Side-chain chemistry of a minibinder against a spermidine/putrescine-binding protein

An exposed β-strand edge poses a particular chemical problem. Its backbone offers hydrogen bonds to almost any strand that lies alongside it, so a binder must find its specificity in the surrounding side chains, covering nonpolar surface without stranding polar groups away from water. Here such an edge, flanked by helices and loops, belonged to a spermidine/putrescine-binding protein from Pigmentiphaga litoralis, and the binder was an 85-residue miniprotein. All structures and effects described came from computational prediction rather than measurement, and real binding may differ.

Target sequence: MSYTVTLQDFPDIPANVREQAERRYAKTLERAMGGVDEIGPALKAWMTAEDSSEGDLSDHEKALAVRWQKAAARAQQEGFNGLGEAQEAYFEVRLARH

Starting binder sequence: SSSSSSSSKLTITLDADDPEDKKAIDAVKNLIKAQDKGNSRRSMKYLMELKELLEKKDLSKEQKATINRLIDKIMFFIMFKLPLN

In silico complex, binder last:
């Protein structure tokens, strides 16, 4: 049984607007995290903390997850604050059975 | 609509009888569920799982590069627009 997976990014957003928003997001996130070094670890901790029953995270990792969430929320505001409704379909993932 | 919108698209065929492809199909199903609920944290998790599974797949170097670019862009936009709760 075959499946087709389709991945598509940013339909209907002009490329120059997307690139500017991405640059503003990245710069804001880097500044809020105090550099780039902890961004990767913080993102990983944030994804792991999705299950509030997790006792697996160290105190440091829990703090990183909180810092990530605050920094990313600020970066979202700087990057795409004015594009709300136009961005409903930022990406699509489709799965079709054959 | 105008096809000049610079969006990227990738289509991959997976075989549900292949154990590794089955894992990728399941990751896609879970990603779709997470998107439907607006759960950015789970969306990121399943996107990363999908990326790792596709990197293991016997695909051309060019296909793998396209997969990585597209998935990285999608993860970036999840962080941009979806609720981070």
């Amino acid at each position: 049984m075959s499946y087709t997976v389709t991945l598509q990014d940013f339909p209907d957003i002009p490329a120059n607007v997307r690139e500017q928003a991405e640059r503003r997001y990245a710069k804001t996130l880097e500044r809020a995290m105090g550099g780039v070094d902890e961004i990767g670890p913080a993102l990983k901790a944030w994804m792991t903390a999705e299950d509030s029953s997790e006792g697996d995270l160290s105190d440091h990792e829990k703090a990183l997850a909180v810092r990530w969430q605050k920094a990313a929320a600020r970066a979202q505001q700087e990057g795409f604050n004015g594009l709300g409704e136009a961005q409903e379909a930022y990406f699509e993932v489709r799965l079709a059975r054959h | 609509s105008s096809s000049s919108s610079s969006s990227s698209k990738l289509t991959i065929t997976l075989d549900a009888d292949d154990p590794e492809d089955k894992k990728a199909i399941d990751a896609v199903k879970n990603l779709i569920k997470a998107q439907d609920k607006g759960n950015s944290r789970r969306s990121m998790k399943y996107l990363m799982e999908l990326k790792e599974l596709l990197e293991k797949k016997d695909l051309s170097k060019e296909q793998k590069a396209t997969i990585n670019r597209l998935i990285d862009k999608i993860m970036f936009f999840i962080m941009f627009k979806l609720p981070l709760n």

In the starting model, the binder's strand paired with the target's backbone from Met1 to Asp9. The binder's first helix lay over the target's sheet, its second met the region around target Trp46, and its third reached from that sheet toward target Tyr25 and Trp68. Each step edited the working design, meaning the best design so far, and was compared with it. Edits always refer to binder positions.

Step 1. V28K replaced a valine in the first helix that rested on target Val5 and Leu95. The predicted effect was to reduce binding. The model could no longer place the binder with confidence, so no new contacts could be assigned. A long, charged side chain was probably a poor fit between these aliphatic groups, where its amine would lose access to water.

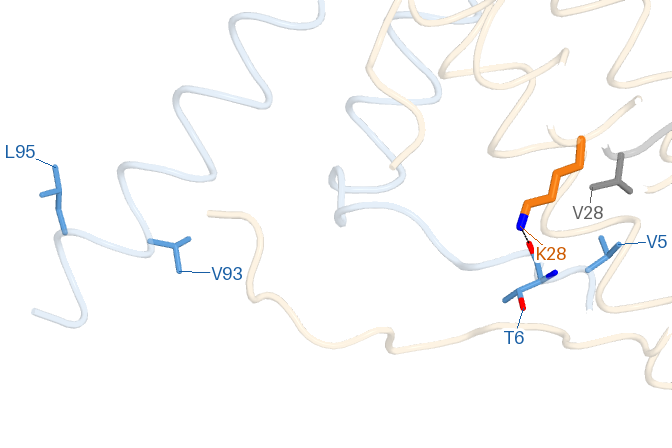
The V28K site beside target Val5, Val93 and Leu95, with the old side chain in gray, the new one in orange and target residues in blue. Throughout, dashed lines are the polar contacts of just the one model drawn; the description keeps to bonds found in a majority of the models.

Step 2. I74L/M79L/L84I exchanged hydrophobic residues in and after the third helix. Binder Ile74 had touched target Phe91, Met79 had met target Tyr25, Trp68 and Gln76, and Leu84 had met target Trp46, Gln69, Ala72 and Gln76. The combination was predicted to be neutral for binding and was not retained. The new leucines kept their predecessors' partners, while binder Ile84 settled against target Gln69, Ala72 and Ala73. Similar size and polarity likely made the set tolerable.

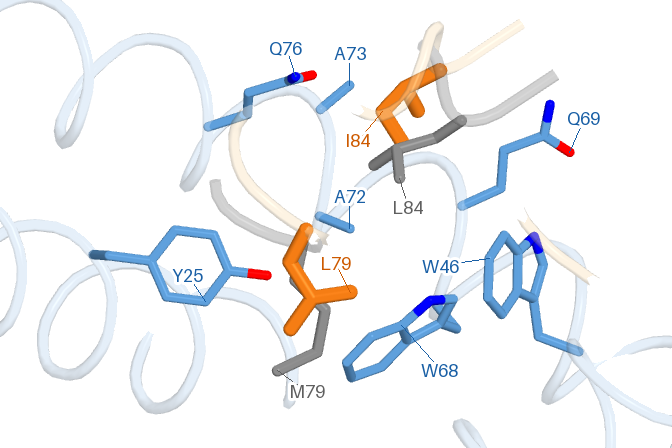
L84I and M79L among target Tyr25, Trp46, Trp68, Gln69, Ala72, Ala73 and Gln76.

Step 3. K9R altered a strand residue lying against target Thr6 and Gln8. The computed verdict was no appreciable change, and lysine stayed. Arginine kept those contacts and sat near the like charge of target Arg94. Both basic residues have a long aliphatic stem, which may have been all that this position used.

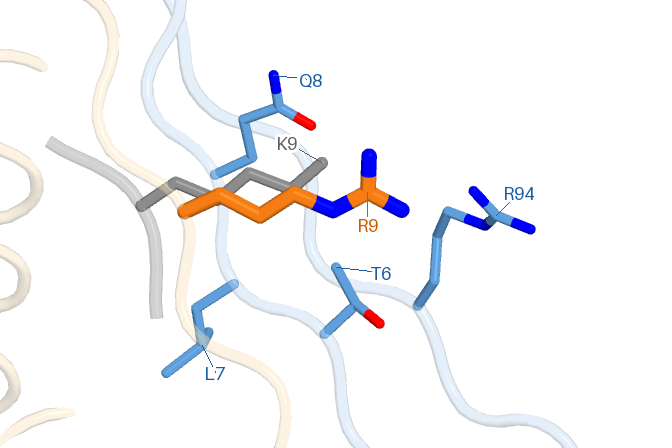
K9R near target Thr6, Gln8 and Arg94.

Step 4. I32D/R41Y/K73I touched every helix. Binder Ile32 had lain on target Val93, Arg41 had hydrogen-bonded to the backbone of target Trp46 and Ala49, and Lys73 had only grazed target Asp9. As modelled, the variant appeared to impair binding, and it yielded no reliable arrangement of the complex. Placing a carboxylate against valine and removing arginine's hydrogen bonds were both plausible costs, but they could not be separated.

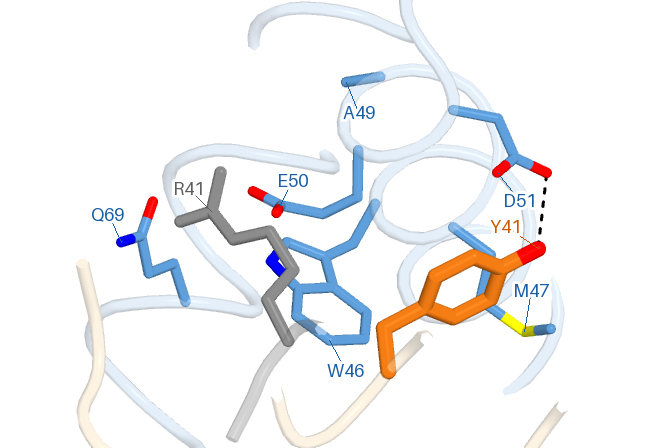
R41Y beside target Trp46, Met47, Ala49 and Glu50.

Step 5. I78V shortened a third-helix side chain that leaned on target Phe91. Its expected effect on binding was essentially nil, so isoleucine remained. Valine still reached the ring, and some neighbouring contacts shifted. The missing methylene apparently mattered little as long as a branched hydrophobic group stayed in place.

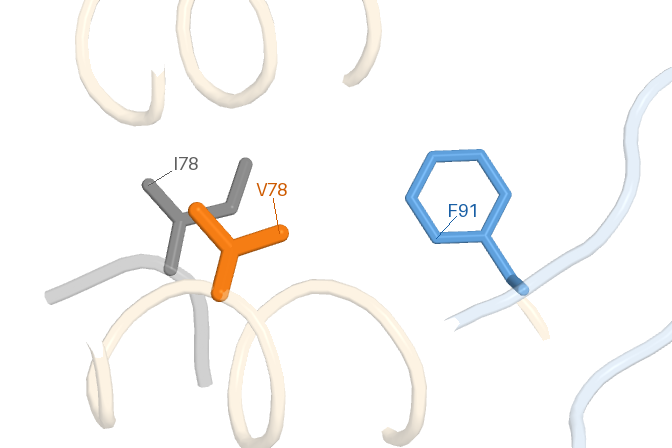
I78V next to target Phe91.

Step 6. K45I replaced a second-helix lysine that only brushed target Met47 and Glu50. In the prediction it did almost nothing to binding, and it was set aside. Isoleucine lay against target Glu50 and Asp51, and binder Arg41 gained a salt bridge to that glutamate. Added contact need not mean added affinity: a hydrocarbon probably gained little from covering carboxylates.

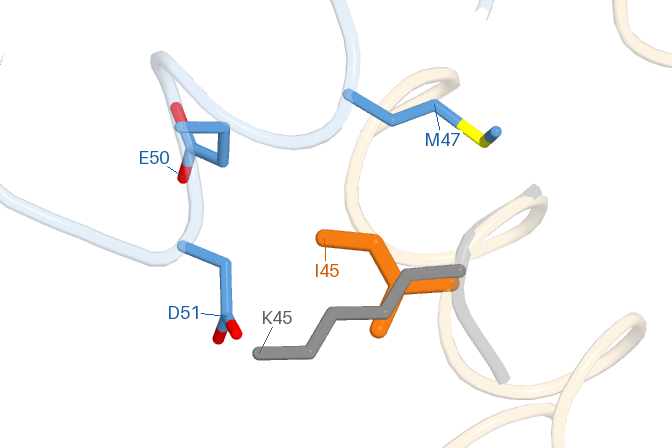
K45I beside target Met47, Glu50 and Asp51.

Step 7. K29R/M79L/K81Y combined an edit in the first helix with two in the third. Binder Lys29 had rested on target Leu95, Met79 had met target Tyr25, Trp68 and Gln76, and Lys81 had made only glancing contact with target Gln76 and Gln87. The set was predicted to favor binding and became the working design. Binder Arg29 added a hydrogen bond to target Tyr3, Leu79 kept target Trp68 and Gln76 but left Tyr25, and Tyr81 lay against target Ile13 and Phe80. An aromatic ring on little-used hydrophobic surface was an attractive explanation, although no edit was isolated here.

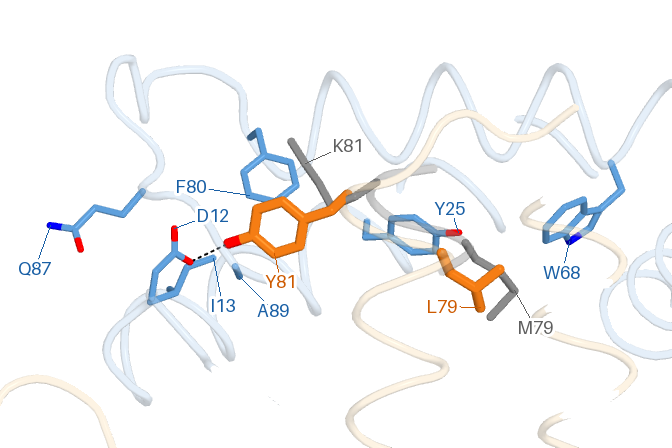
K81Y and M79L among target Ile13, Tyr25, Trp68 and Phe80.

Step 8. S7D/I12R/F80M changed a loop serine that skimmed target Gln8 through Pro11, a strand isoleucine paired with the backbone of target Val5, and a third-helix phenylalanine lying on target Tyr25 and Phe80. The computed verdict was no change, and none was kept. Binder Asp7 found no lasting partner, while Arg12 preserved the strand pairing, which uses main-chain atoms. Binder Met80 met target Tyr25, Gly79 and Leu83, suggesting that another sizeable hydrophobic side chain could stand in for the ring.

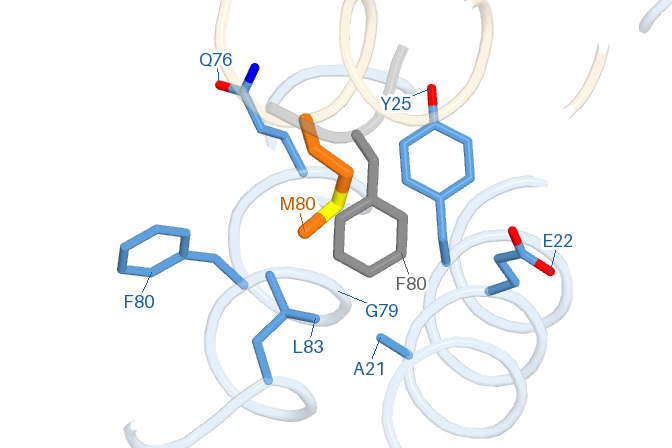
F80M near target Tyr25, Gln76, Gly79, Phe80 and Leu83.

Step 9. F76D replaced a third-helix phenylalanine that had touched target Glu22 and Tyr25 at the start but had no persistent partner in the working design. The modelled variant appeared to enhance binding and was carried forward. Aspartate had no persistent partner either, and binder Asn85 lost a hydrogen bond to target Gln69, so the contacts did not explain the gain. Exchanging an idle hydrophobic ring for a water-soluble group may have helped, but that remained conjecture.

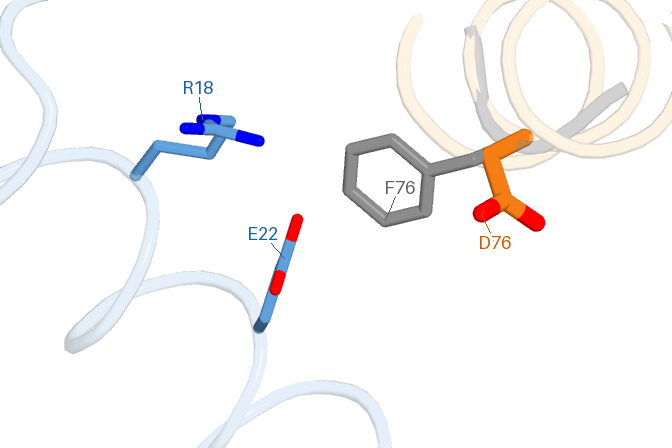
F76D with target Arg18 and Glu22.

Step 10. L79W enlarged the residue that sat against target Trp68 and formed a backbone hydrogen bond with target Gln76. Its predicted effect on binding was strongly unfavorable. No trustworthy placement of the binder emerged. Since methionine and leucine had both been accommodated, the rigid indole was probably too bulky for this space.

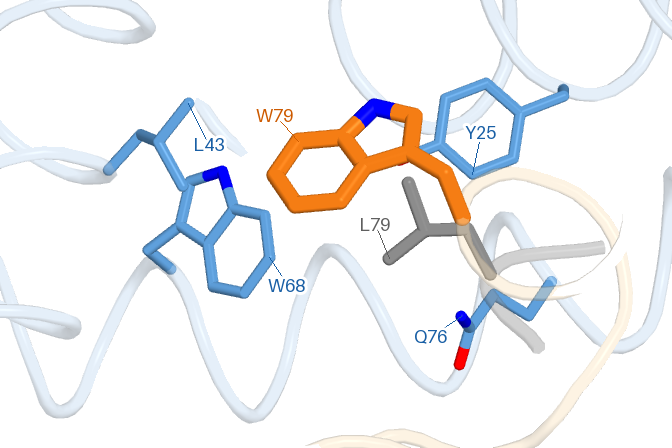
L79W among target Tyr25, Leu43, Trp68 and Gln76.

Step 11. F77W enlarged a third-helix ring that lay on target Ala89, Tyr90 and Phe91. This was predicted to reduce binding. Tryptophan kept target Ala89 but traded the aromatic partners for target Pro11 and Arg18. The larger ring seemingly fitted less well, and it offered no charge to complement nearby target Asp9.

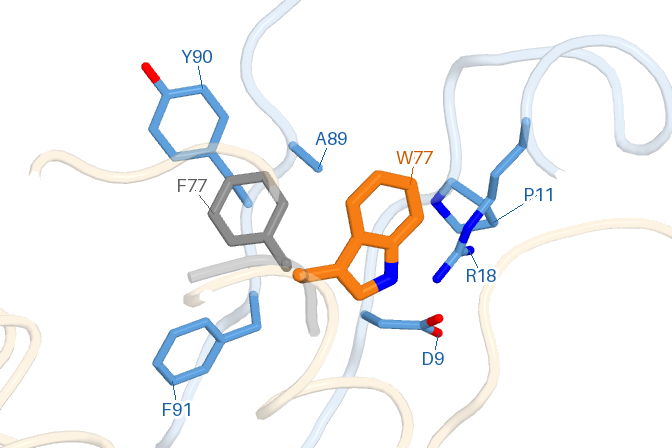
F77W near target Asp9, Pro11, Arg18, Ala89, Tyr90 and Phe91.

Step 12. S8G/K9R/M44V edited the strand and second helix. Binder Ser8 had paired with target Asp9, Lys9 had lain on target Thr6 and Gln8, and Met44 had touched target Leu43, Trp46 and Met47. The combination was computed to be unfavorable for binding. The strand contacts survived, but binder Val44 reached only target Met47. K9R alone had been neutral in an earlier design, so suspicion fell on valine's short reach or glycine's flexibility, without distinguishing them.

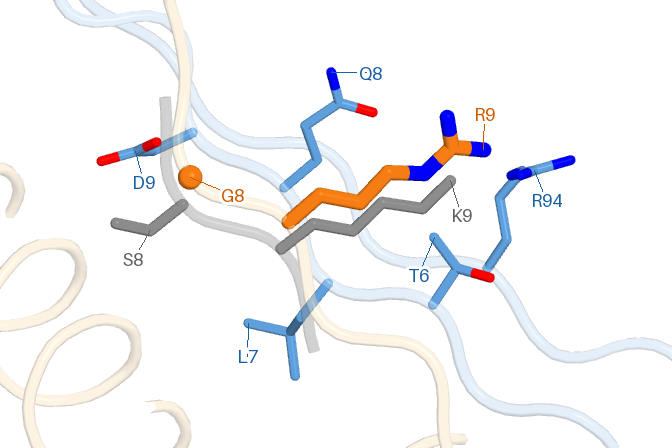
K9R and S8G alongside target Thr6, Gln8, Asp9 and Arg94.

Step 13. F77R returned to the phenylalanine on target Ala89, Tyr90 and Phe91. The predicted verdict was a large improvement, and this variant became the working design. Arginine formed salt bridges with target Asp9 and Asp12, hydrogen-bonded to the backbone of target Phe10, and still touched target Tyr90. Binder Tyr81 also gained contact with target Asp12. Although binder Ser8 and Arg41 each lost a hydrogen bond, a flexible stem ending in a positive group evidently suited this acidic loop better than either aromatic ring had.

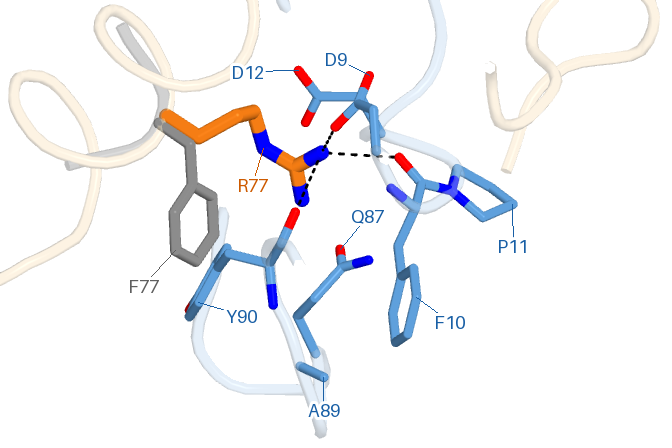
F77R among target Asp9, Phe10, Asp12 and Tyr90.

Step 14. D17Y replaced a loop aspartate that hydrogen-bonded to the backbone of target Met1. In the model it appeared to impair binding severely. Tyrosine touched that methionine but lost the hydrogen bond, and farther away binder Arg77 and Tyr81 lost contacts with target Asp12. The small polar anchor may have helped hold the whole binder in position, though the route of that distant effect was unclear.

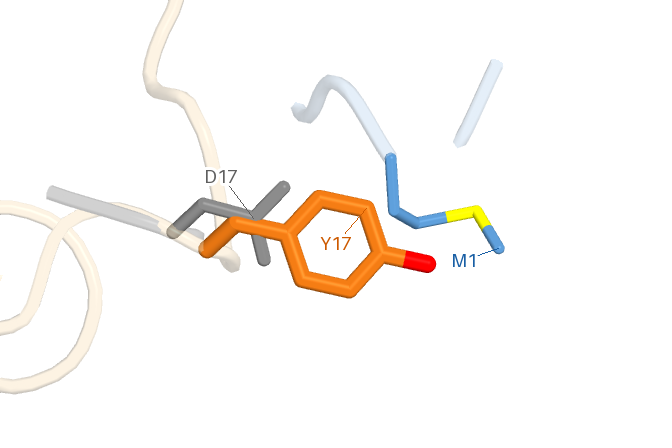
D17Y beside target Met1.

Step 15. R29K reversed an earlier edit, removing the arginine that rested on target Leu95 and hydrogen-bonded to target Tyr3. The expected effect on binding was negligible, and arginine was retained. Lysine kept the leucine contact without the hydrogen bond. That bond therefore seemed dispensable, which pointed toward the third-helix edits as the likelier source of the gain in step 7.

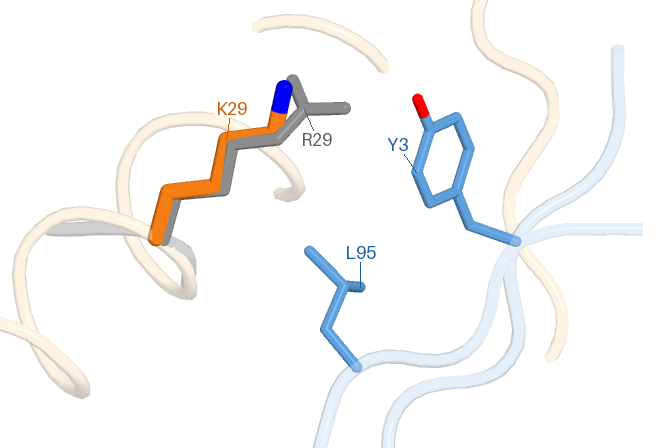
R29K between target Tyr3 and Leu95.

Step 16. S2T/I71R/L79Q changed a serine with no regular target partner, an isoleucine on target Leu7, and the leucine beside target Trp68 and Gln76. The predicted result was to reduce binding greatly. The complex had no dependable geometry from which to read contacts. Putting charged or polar groups into hydrophobic sites was the probable cause, but the blame could not be apportioned.

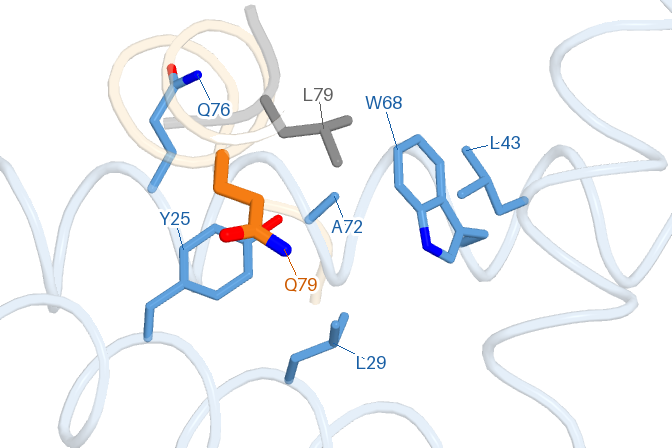
L79Q, with the variant superimposed on the working design's pose, near target Tyr25, Leu29, Leu43, Trp68 and Gln76.

Step 17. K9R/Q35L/M44L altered binder Lys9 on target Thr6 and Gln8, Gln35, which touched target Phe91 and hydrogen-bonded to its backbone, and Met44 on target Trp46 and Met47. The set was computed to be highly unfavorable for binding. Positions 9 and 44 kept their partners, while binder Leu35 touched target Phe91 and Val93 but could not make the hydrogen bond. Binder Arg77 also lost its bond to target Phe10 and approached the like charge of target Arg18. Loss of the glutamine amide was a reasonable suspect, though it was never tested alone.

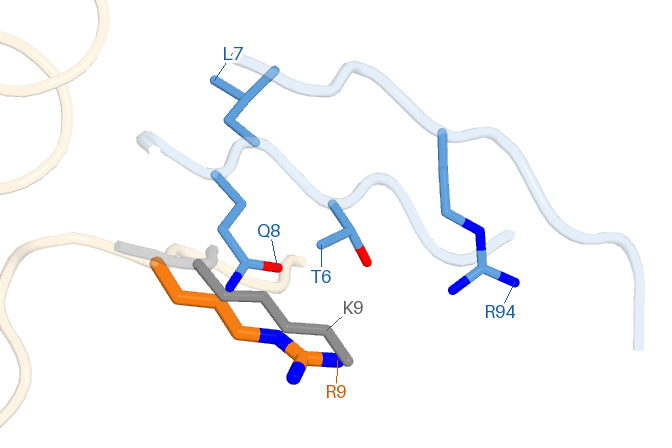
K9R with target Thr6, Gln8 and Arg94.

Step 18. F80T shrank the binder ring that lay against target Glu22, Tyr25 and Phe80. The predicted verdict was a large impairment. Threonine hardly reached the target, binder Asp76 came near the like charge of target Glu22, and binder Arg77 and Tyr81 lost contacts with target Asp12. Given that methionine had been tolerated within step 8, this position probably needed hydrophobic bulk more than aromaticity itself.

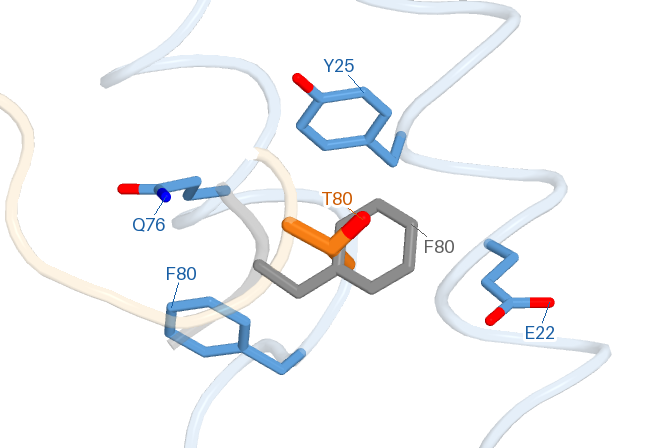
F80T near target Glu22, Tyr25, Gln76 and Phe80.

Step 19. T13W/M44W/L70V changed a strand threonine that grazed target Ser2, Tyr3 and Thr4, the methionine on target Trp46 and Met47, and a third-helix leucine on target Leu7 and Asp9. The modelled variant appeared to weaken binding markedly. Binder Trp13 met target Ser2 and His98, but Trp44 lost target Trp46, Val70 scarcely reached target Leu7, and contacts with target Asp12 thinned again. New surface at the periphery apparently failed to offset a poorer fit elsewhere, with no single edit identifiable as responsible.

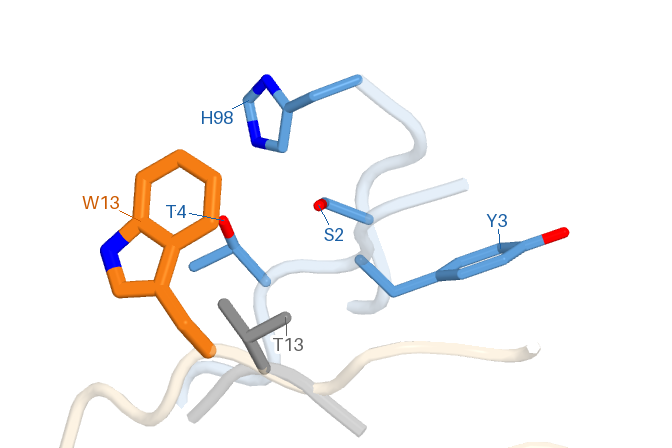
T13W beside target Ser2, Tyr3, Thr4 and His98.

The best design overall came from step 13 and carried K29R/F76D/F77R/M79L/K81Y. It was predicted to bind far better than the starting design, with a confidently modelled interface.

Final binder sequence: SSSSSSSSKLTITLDADDPEDKKAIDAVRNLIKAQDKGNSRRSMKYLMELKELLEKKDLSKEQKATINRLIDKIMDRILFYLPLN

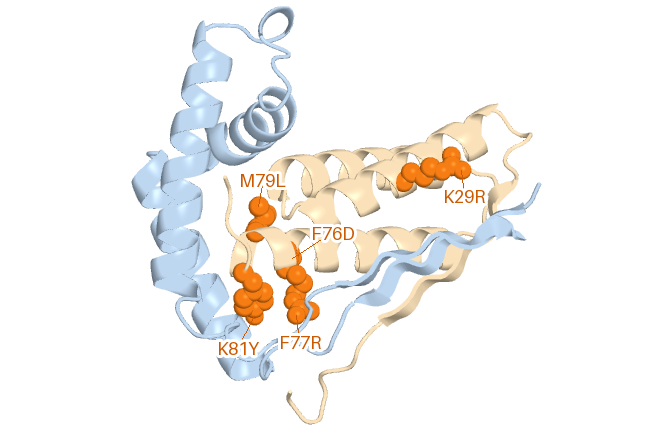
The whole final complex, with the target in pale blue, the binder in pale orange and the side chains that differ from the start as orange spheres.

For this target, the predictions favored a binder strand paired along the target's edge, backed by aliphatic residues: Val28 against target Val5 and Leu95 and, less directly tested, Ile32 on target Val93 and Leu70 and Ile71 on target Leu7. They favored leucine or methionine at binder position 79 beside target Trp68, a large hydrophobic residue at 80 against target Tyr25, and probably methionine at 44 against target Trp46 and Met47. The clearest polar preference was arginine at 77, facing target Asp9 and Asp12, with binder Tyr81 alongside. Binder Asp17, and more tentatively Gln35, supplied useful hydrogen bonds to the target's backbone. Aspartate was preferred to phenylalanine at 76 for uncertain reasons, while positions 9, 29 and 78 accepted conservative swaps.

The predictions argued against charges in the hydrophobic patches, tryptophan at binder positions 77 or 79, a small residue at 80, and trading a backbone-directed hydrogen bond for mere hydrophobic contact.